Interviewer: An isoleucine on one of the target's strands offers the binder both its backbone and its side chain. The target is a Vibrio diacylglycerol kinase family protein: MKKIRAILNGKKAGNPELRDAIMKMRDRGVDVQVRVTWESQDMPRLVKEAVTDGIERIVVAGGDGTVNEAASALIHIDHESRPELAIIPLGTANDFATAN

The starting minibinder is: MNSEYNVLFIKFKDGKVYYYNPESGEWKEFEGDHKPEIIIEILKKMKRDSKKSLDLFIKLLLEEQ

The two are predicted to dock like this:
């Protein structure tokens, strides 16, 4: 059985399309474990927790700040221990481009 | 437009970092420095269609395993 740690940006945790995607994965036998970020330092902590728990794949859903924190945390993990990363960009263009 | 939203799927192999390009169907290596800023630059080019991104994510995850 595949184990995935999904780390969701707290602003996006209520996204119904994301919830539906998680349910579809669970229907296919994937063990999806959900964590939610609240503060900017939560992502490094949750990434390290996933490594300690032996998680091989982390899914990060959020905007560019959330993804930057996740990628930064993963770069400091030894290559042999580093989980795979999947990034789901769940923002508007404003989240990434800071356009009017 | 023909620009489709993608999930960014990253894997680490033999000390290298790869990302999946669903338009080409190929894994591409990040060239040069593996700083997280490169990942953000790729994300800035992606369109936002949560349903298409999530559907593609599910598909790729199940096929890559």
């Amino acid at each position: 059985m595949k184990k995935i740690r999904a780390i969701l940006n707290g602003k996006k945790a209520g996204n119904p399309e994301l919830r539906d995607a998680i349910m579809k994965m669970r229907d296919r036998g994937v063990d999806v474990q959900v964590r939610v970020t609240w503060e900017s330092q939560d992502m490094p902590r949750l990434v390290k927790e996933a490594v300690t728990d032996g998680i091989e794949r982390i899914v990060v859903a959020g905007g560019d700040g959330t993804v930057n924190e996740a990628a930064s945390a993963l770069i400091h993990i030894d290559h042999e221990s580093r989980p795979e990363l999947a990034i789901i960009p769940l923002g508007t263009a404003n989240d990434f481009a800071t356009a009017n | 437009m023909n620009s489709e939203y993608n999930v960014l799927f990253i894997k680490f192999k033999d000390g290298k970092v790869y990302y999946y390009n669903p338009e080409s169907g190929e894994w591409k290596e990040f060239e040069g420095d593996h700083k997280p800023e490169i990942i953000i630059e790729i994300l800035k080019k992606m369109k936002r269609d949560s349903k298409k991104s999530l559907d593609l994510f599910i598909k790729l995850l199940l096929e890559e395993q």

How do they meet?

Designer: Binder Leu8 and Ile10 form backbone hydrogen bonds with that isoleucine, Ile87, and with target Leu85, while the binder's helices cover neighbouring surfaces. All structures and binding effects here are predicted, not measured.

Interviewer: Which way does binding move with Ile39Glu?

Designer: Downward: predicted binding deteriorates, so the starting design stays. In the binder's first helix, Ile39 grazes target Val67, Ala71 and Ile87. The candidate has no reliable pose, but a charge may suit that nonpolar patch poorly.

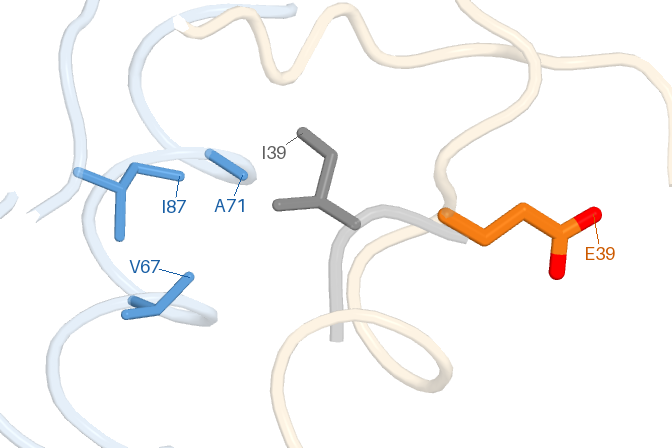
Ile39Glu near target Val67, Ala71 and Ile87, with the old side chain gray, the new one orange and target residues blue. These views use one predicted model apiece and draw its polar contacts as dashes; some don't hold up in repeat predictions, and the text doesn't count them.

Interviewer: Would binding suffer with Pro36Leu/Leu54Ala?

Designer: Yes, it is predicted to suffer, and both are dropped. Binder Pro36 rests on target Ile75, and second-helix Leu54 on target Glu17, Leu18, Ala21 and Ile88. Alanine may underfill that patch, but the pose is uncertain and either substitution could be responsible.

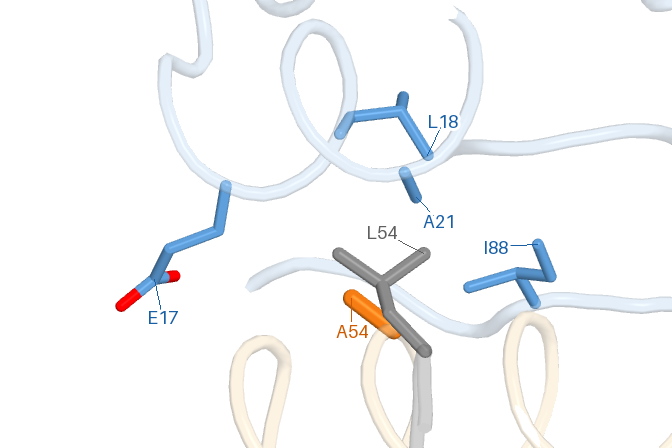
Leu54Ala beside target Glu17, Leu18, Ala21 and Ile88.

Interviewer: Does Leu43Glu/Met46Ile/Lys51Tyr/Leu61Ala lose affinity?

Designer: No, predicted affinity is roughly preserved, though without a gain nothing is kept. Binder positions 43 and 46 leave target Pro89, position 51 makes no lasting contact, and Ala61 only brushes target Ile4, Met25 and Arg57. New contacts from binder Tyr5 to target Glu17 and Leu90 may compensate.

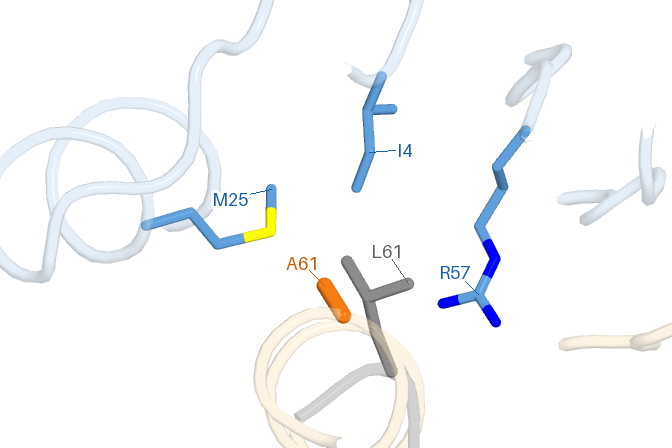
Leu61Ala beside target Ile4, Met25 and Arg57.

Interviewer: Summarise the consequence of Phe57Tyr.

Designer: Essentially unaltered predicted binding, so phenylalanine stays. From the binder's second helix, it lies against target Met25, Val59, Ala86 and Ile88. Where tyrosine's added hydroxyl would sit is unresolved.

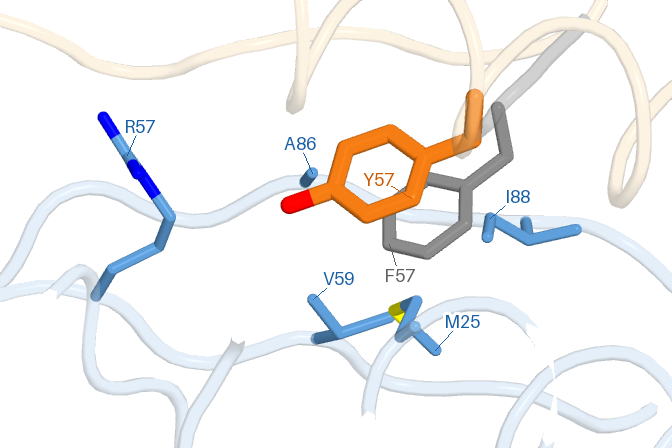
Phe57Tyr among target Met25, Val59, Ala86 and Ile88.

Interviewer: Is binding worse or better with Lys11Glu?

Designer: Worse, the prediction suggests, so lysine remains. On the binder's strand it lies against target Glu84. Glutamate could repel that acid, though no dependable pose confirms this.

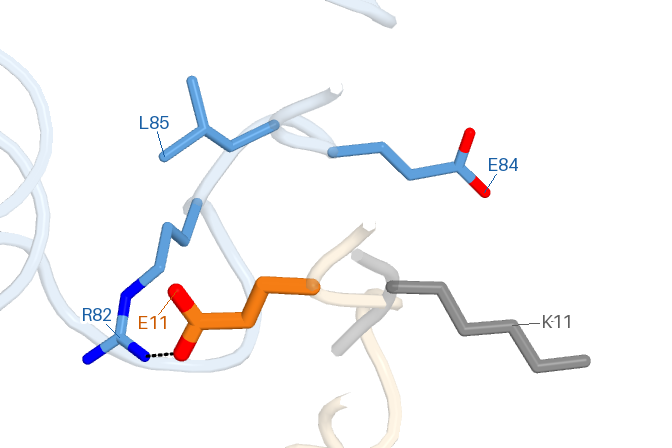
Lys11Glu near target Arg82, Glu84 and Leu85.

Interviewer: In which direction does Leu8Phe/Lys11His/Lys44Trp/Leu54Asn take binding?

Designer: Downward in the prediction, and none is kept. Binder Lys44 has no stable contact to lose, but the others alter the paired strand and put a polar group where leucine meets target Leu18 and Ile88. With the pose unsettled, the cause stays open.

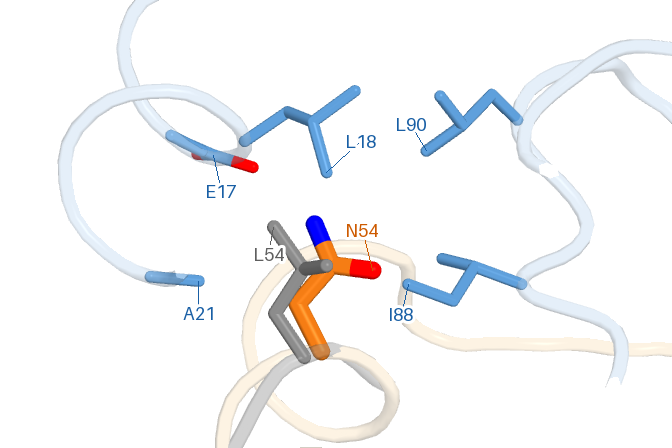
Leu54Asn near target Glu17, Leu18, Ala21 and Ile88.

Interviewer: Would Leu61Ile hurt binding?

Designer: No, predicted binding actually improves, making this the best design so far. This second-helix position keeps target Ile4, Met25 and Arg57 and adds Val30. Isoleucine's branching may fit better, although neighbouring binder residues lose some packing.

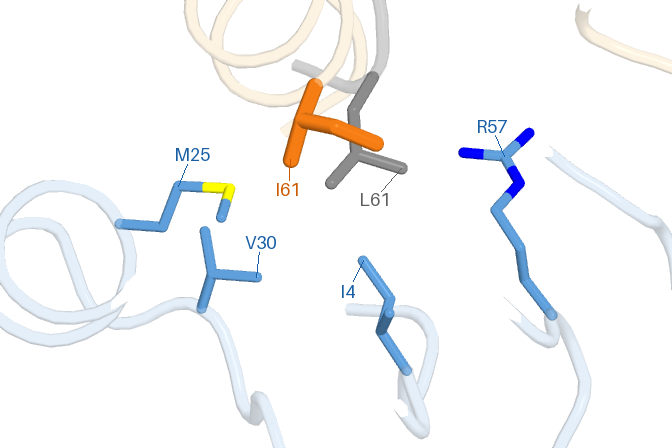
Leu61Ile among target Ile4, Met25, Val30 and Arg57.

Interviewer: Does adding Phe9Leu cost affinity?

Designer: Yes, predicted affinity falls, so phenylalanine stays. Its ring extends from the binder's strand onto target Arg57 and Ala86, whereas leucine only skims target Ile87. Packing gained elsewhere apparently fails to compensate.

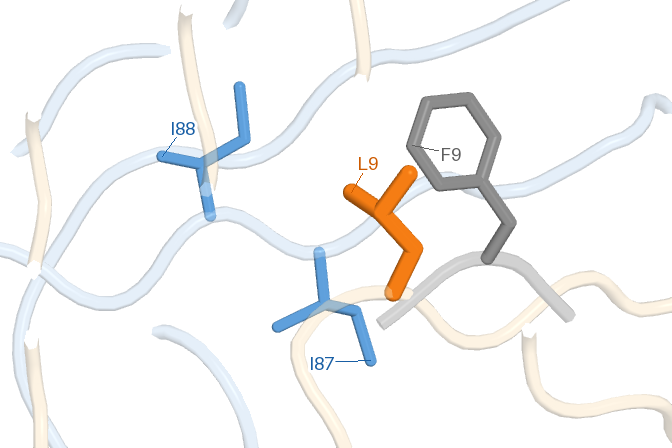
Phe9Leu near target Ile87 and Ile88, with the old binder laid onto the new pose.

Interviewer: Sum up the effect of Phe12His/Ile40Phe.

Designer: Greatly reduced predicted binding, and both are discarded. Binder Phe12 contacts target Arg82, and binder Ile40 contacts target Asn68. Added polarity or bulk could be the trouble, but there is no trustworthy pose to tell.

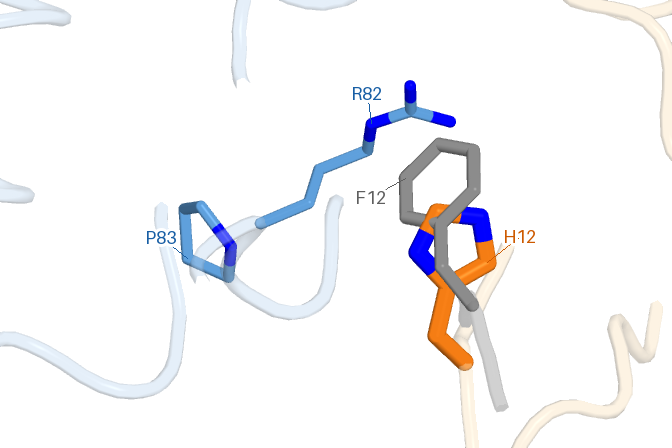
Phe12His beside target Arg82 and Pro83.

Interviewer: Does Ser50Glu/Ile58Val make binding worse or better?

Designer: Better, by prediction, and both second-helix substitutions carry forward. Serine only grazes the target, while glutamate forms a salt bridge with its Lys12, hydrogen-bonds to Asn15 and the Gly91 backbone, and leans on Leu90, despite nearby target Glu17's like charge. Valine keeps target Ala21 and adds Met25. Neither earns the credit alone.

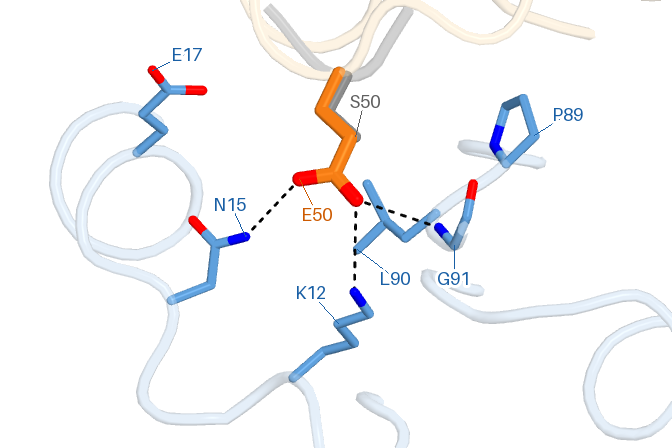
Ser50Glu among target Lys12, Asn15, Glu17, Leu90 and Gly91.

Interviewer: Which way does binding go with Phe9Tyr/Lys44Gly?

Designer: Downward, as modelled, so neither stays. Tyrosine keeps target Ala86 but loses Arg57, and binder Leu8 and Ile10 lose packing. Glycine, like the lysine, hardly reaches the target, and it might loosen the binder's first helix.

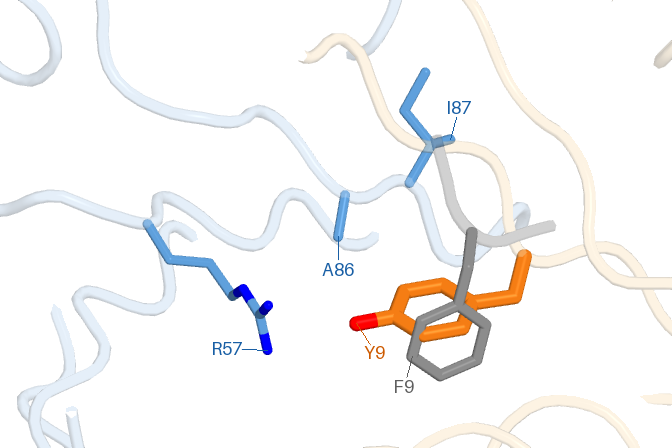
Phe9Tyr near target Arg57, Ala86 and Ile87, with the old binder laid onto the new pose.

Interviewer: Would binding suffer with Leu43Phe?

Designer: No, it is predicted to improve, giving a new best design so far. Leucine in this first-helix position contacts target Asp64, Val67 and Ile87. Phenylalanine retains those and reaches Gly63 and Pro89, so its broad ring probably covers the surface more fully.

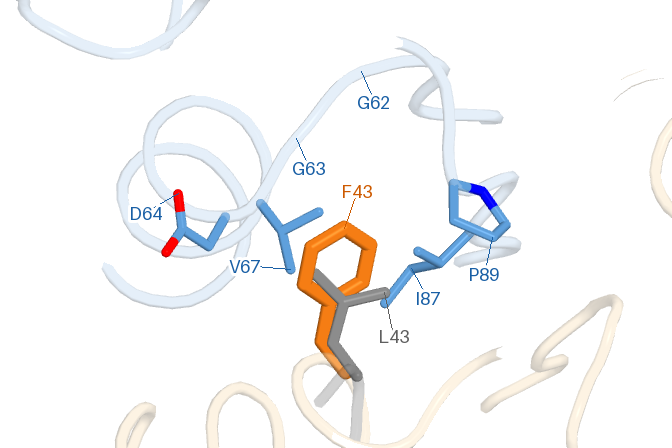
Leu43Phe among target Gly63, Asp64, Val67, Ile87 and Pro89.

Interviewer: Does Phe9Met/His34Val/Leu54Ile/Phe57Leu lose affinity?

Designer: No, it gains predicted affinity, and the whole set is kept. Methionine retains target Ala86, while valine, like histidine, just brushes target Ile75. Isoleucine trades target Ala21 and Ile88 for Leu90, and leucine keeps only target Ile88. Meanwhile binder Val7 and Ser53 gain target Ile88, and binder Phe12 gains target His79. Smaller side chains may let the interface resettle, but their contributions cannot be separated.

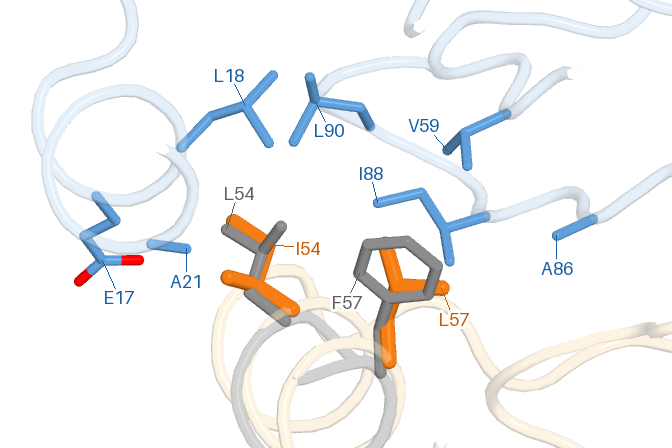
Leu54Ile/Phe57Leu near target Glu17, Leu18, Val59, Ile88 and Leu90.

Interviewer: Summarise what Lys35Ser does.

Designer: It enhances predicted binding and carries forward. Neither residue in this binder loop holds a target contact, and binder Gln65 loses a hydrogen bond to target Arg28's backbone. The contacts do not explain the gain.

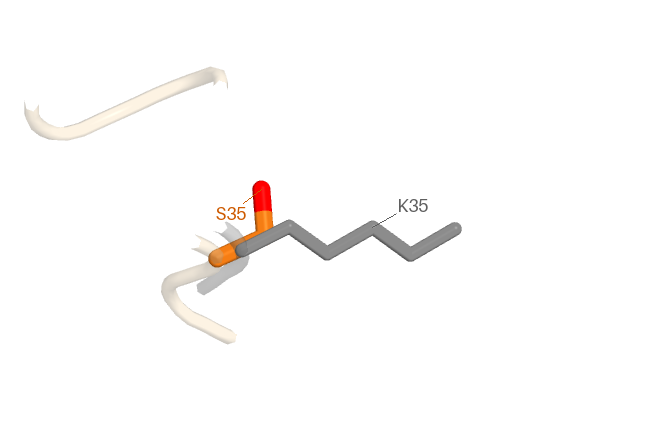
Lys35Ser, with no target residue close enough to draw.

Interviewer: Is binding worse or better with Phe43Met?

Designer: Worse is the expectation, so the ring stays. Methionine reaches most of the same surface but misses target Ile87, as binder Met46 now does too. A flexible chain may cover that spot less well.

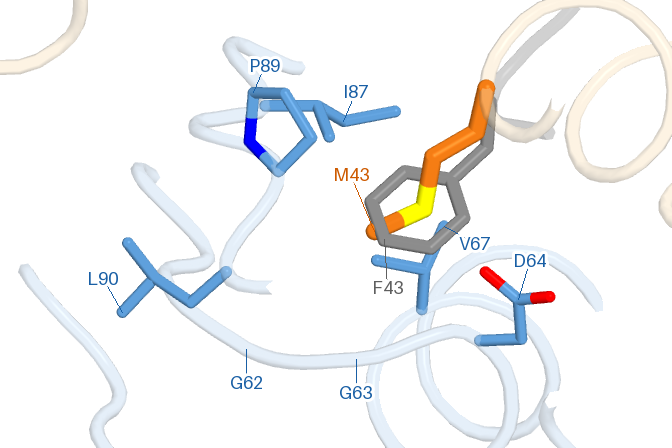
Phe43Met among target Gly63, Asp64, Val67, Ile87 and Pro89.

Interviewer: Where does Arg48Tyr/Leu57Tyr/Val58Gly/Leu62Val send binding?

Designer: Sharply downward in the prediction, and all are dropped. Binder positions 48 and 62 keep their partners, and binder Tyr57 adds a hydrogen bond to target Ile87's backbone. However, glycine gives up packing against target Ala21, Lys24 and Met25, and binder Glu50 loses target Asn15. Glycine may also weaken the helix, though its effect is not isolated.

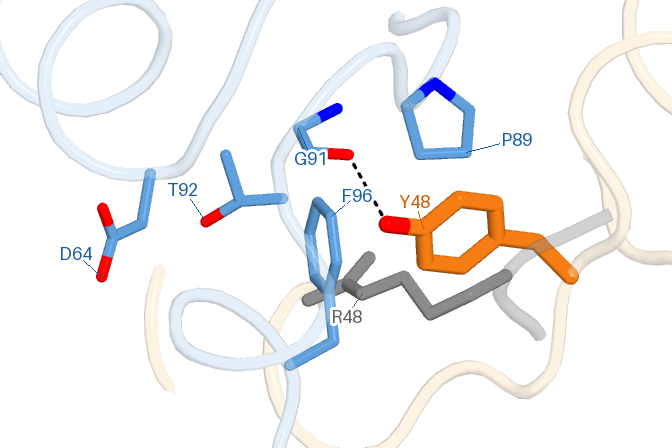
Arg48Tyr near target Pro89, Thr92 and Phe96.

Interviewer: Would Ser53Lys harm binding?

Designer: Yes, predicted binding suffers badly, so serine remains. It sits in the binder's second helix against target Ile88. Lysine meets target Pro89 instead, and binder Val7, Phe12 and Pro36 lose contacts, suggesting that the long, charged chain shifts the interface.

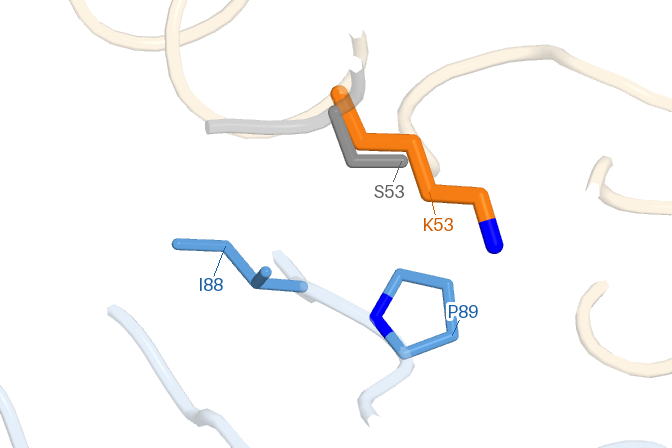
Ser53Lys beside target Ile88 and Pro89.

Interviewer: Which design is best overall?

Designer: The one carrying Phe9Met/His34Val/Lys35Ser/Leu43Phe/Ser50Glu/Leu54Ile/Phe57Leu/Ile58Val/Leu61Ile, with a confidently modelled interface and far better predicted binding than the start: MNSEYNVLMIKFKDGKVYYYNPESGEWKEFEGDVSPEIIIEIFKKMKRDEKKSIDLLVKLILEEQ

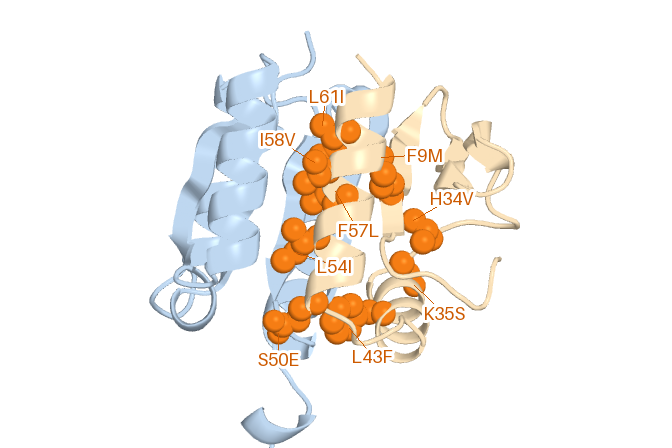
The final complex, target pale blue and binder pale orange, with side chains that differ from the start as orange spheres.

Interviewer: What does this target want from a binder?

Designer: The predictions favor a strand pairing binder positions 8 and 10 with target Ile87 and Leu85, flanked by nonpolar packing. Single substitutions support phenylalanine at binder position 43, over target Ile87 and Pro89, and isoleucine at 61, against target Ile4, Met25 and Val30. Serine at binder position 35 helps for unclear reasons.

Combined substitutions suggest aliphatic side chains at binder positions 54, 57 and 58, and glutamate at 50, whose hydrogen bonds persist in the final model although its salt bridge does not. Binder position 9 depends on context: leucine fares worse than phenylalanine, yet methionine belongs to an improved candidate.

The predictions disfavor glutamate at binder positions 11 and 39, the Phe12His/Ile40Phe pair, and lysine in place of the small serine at 53.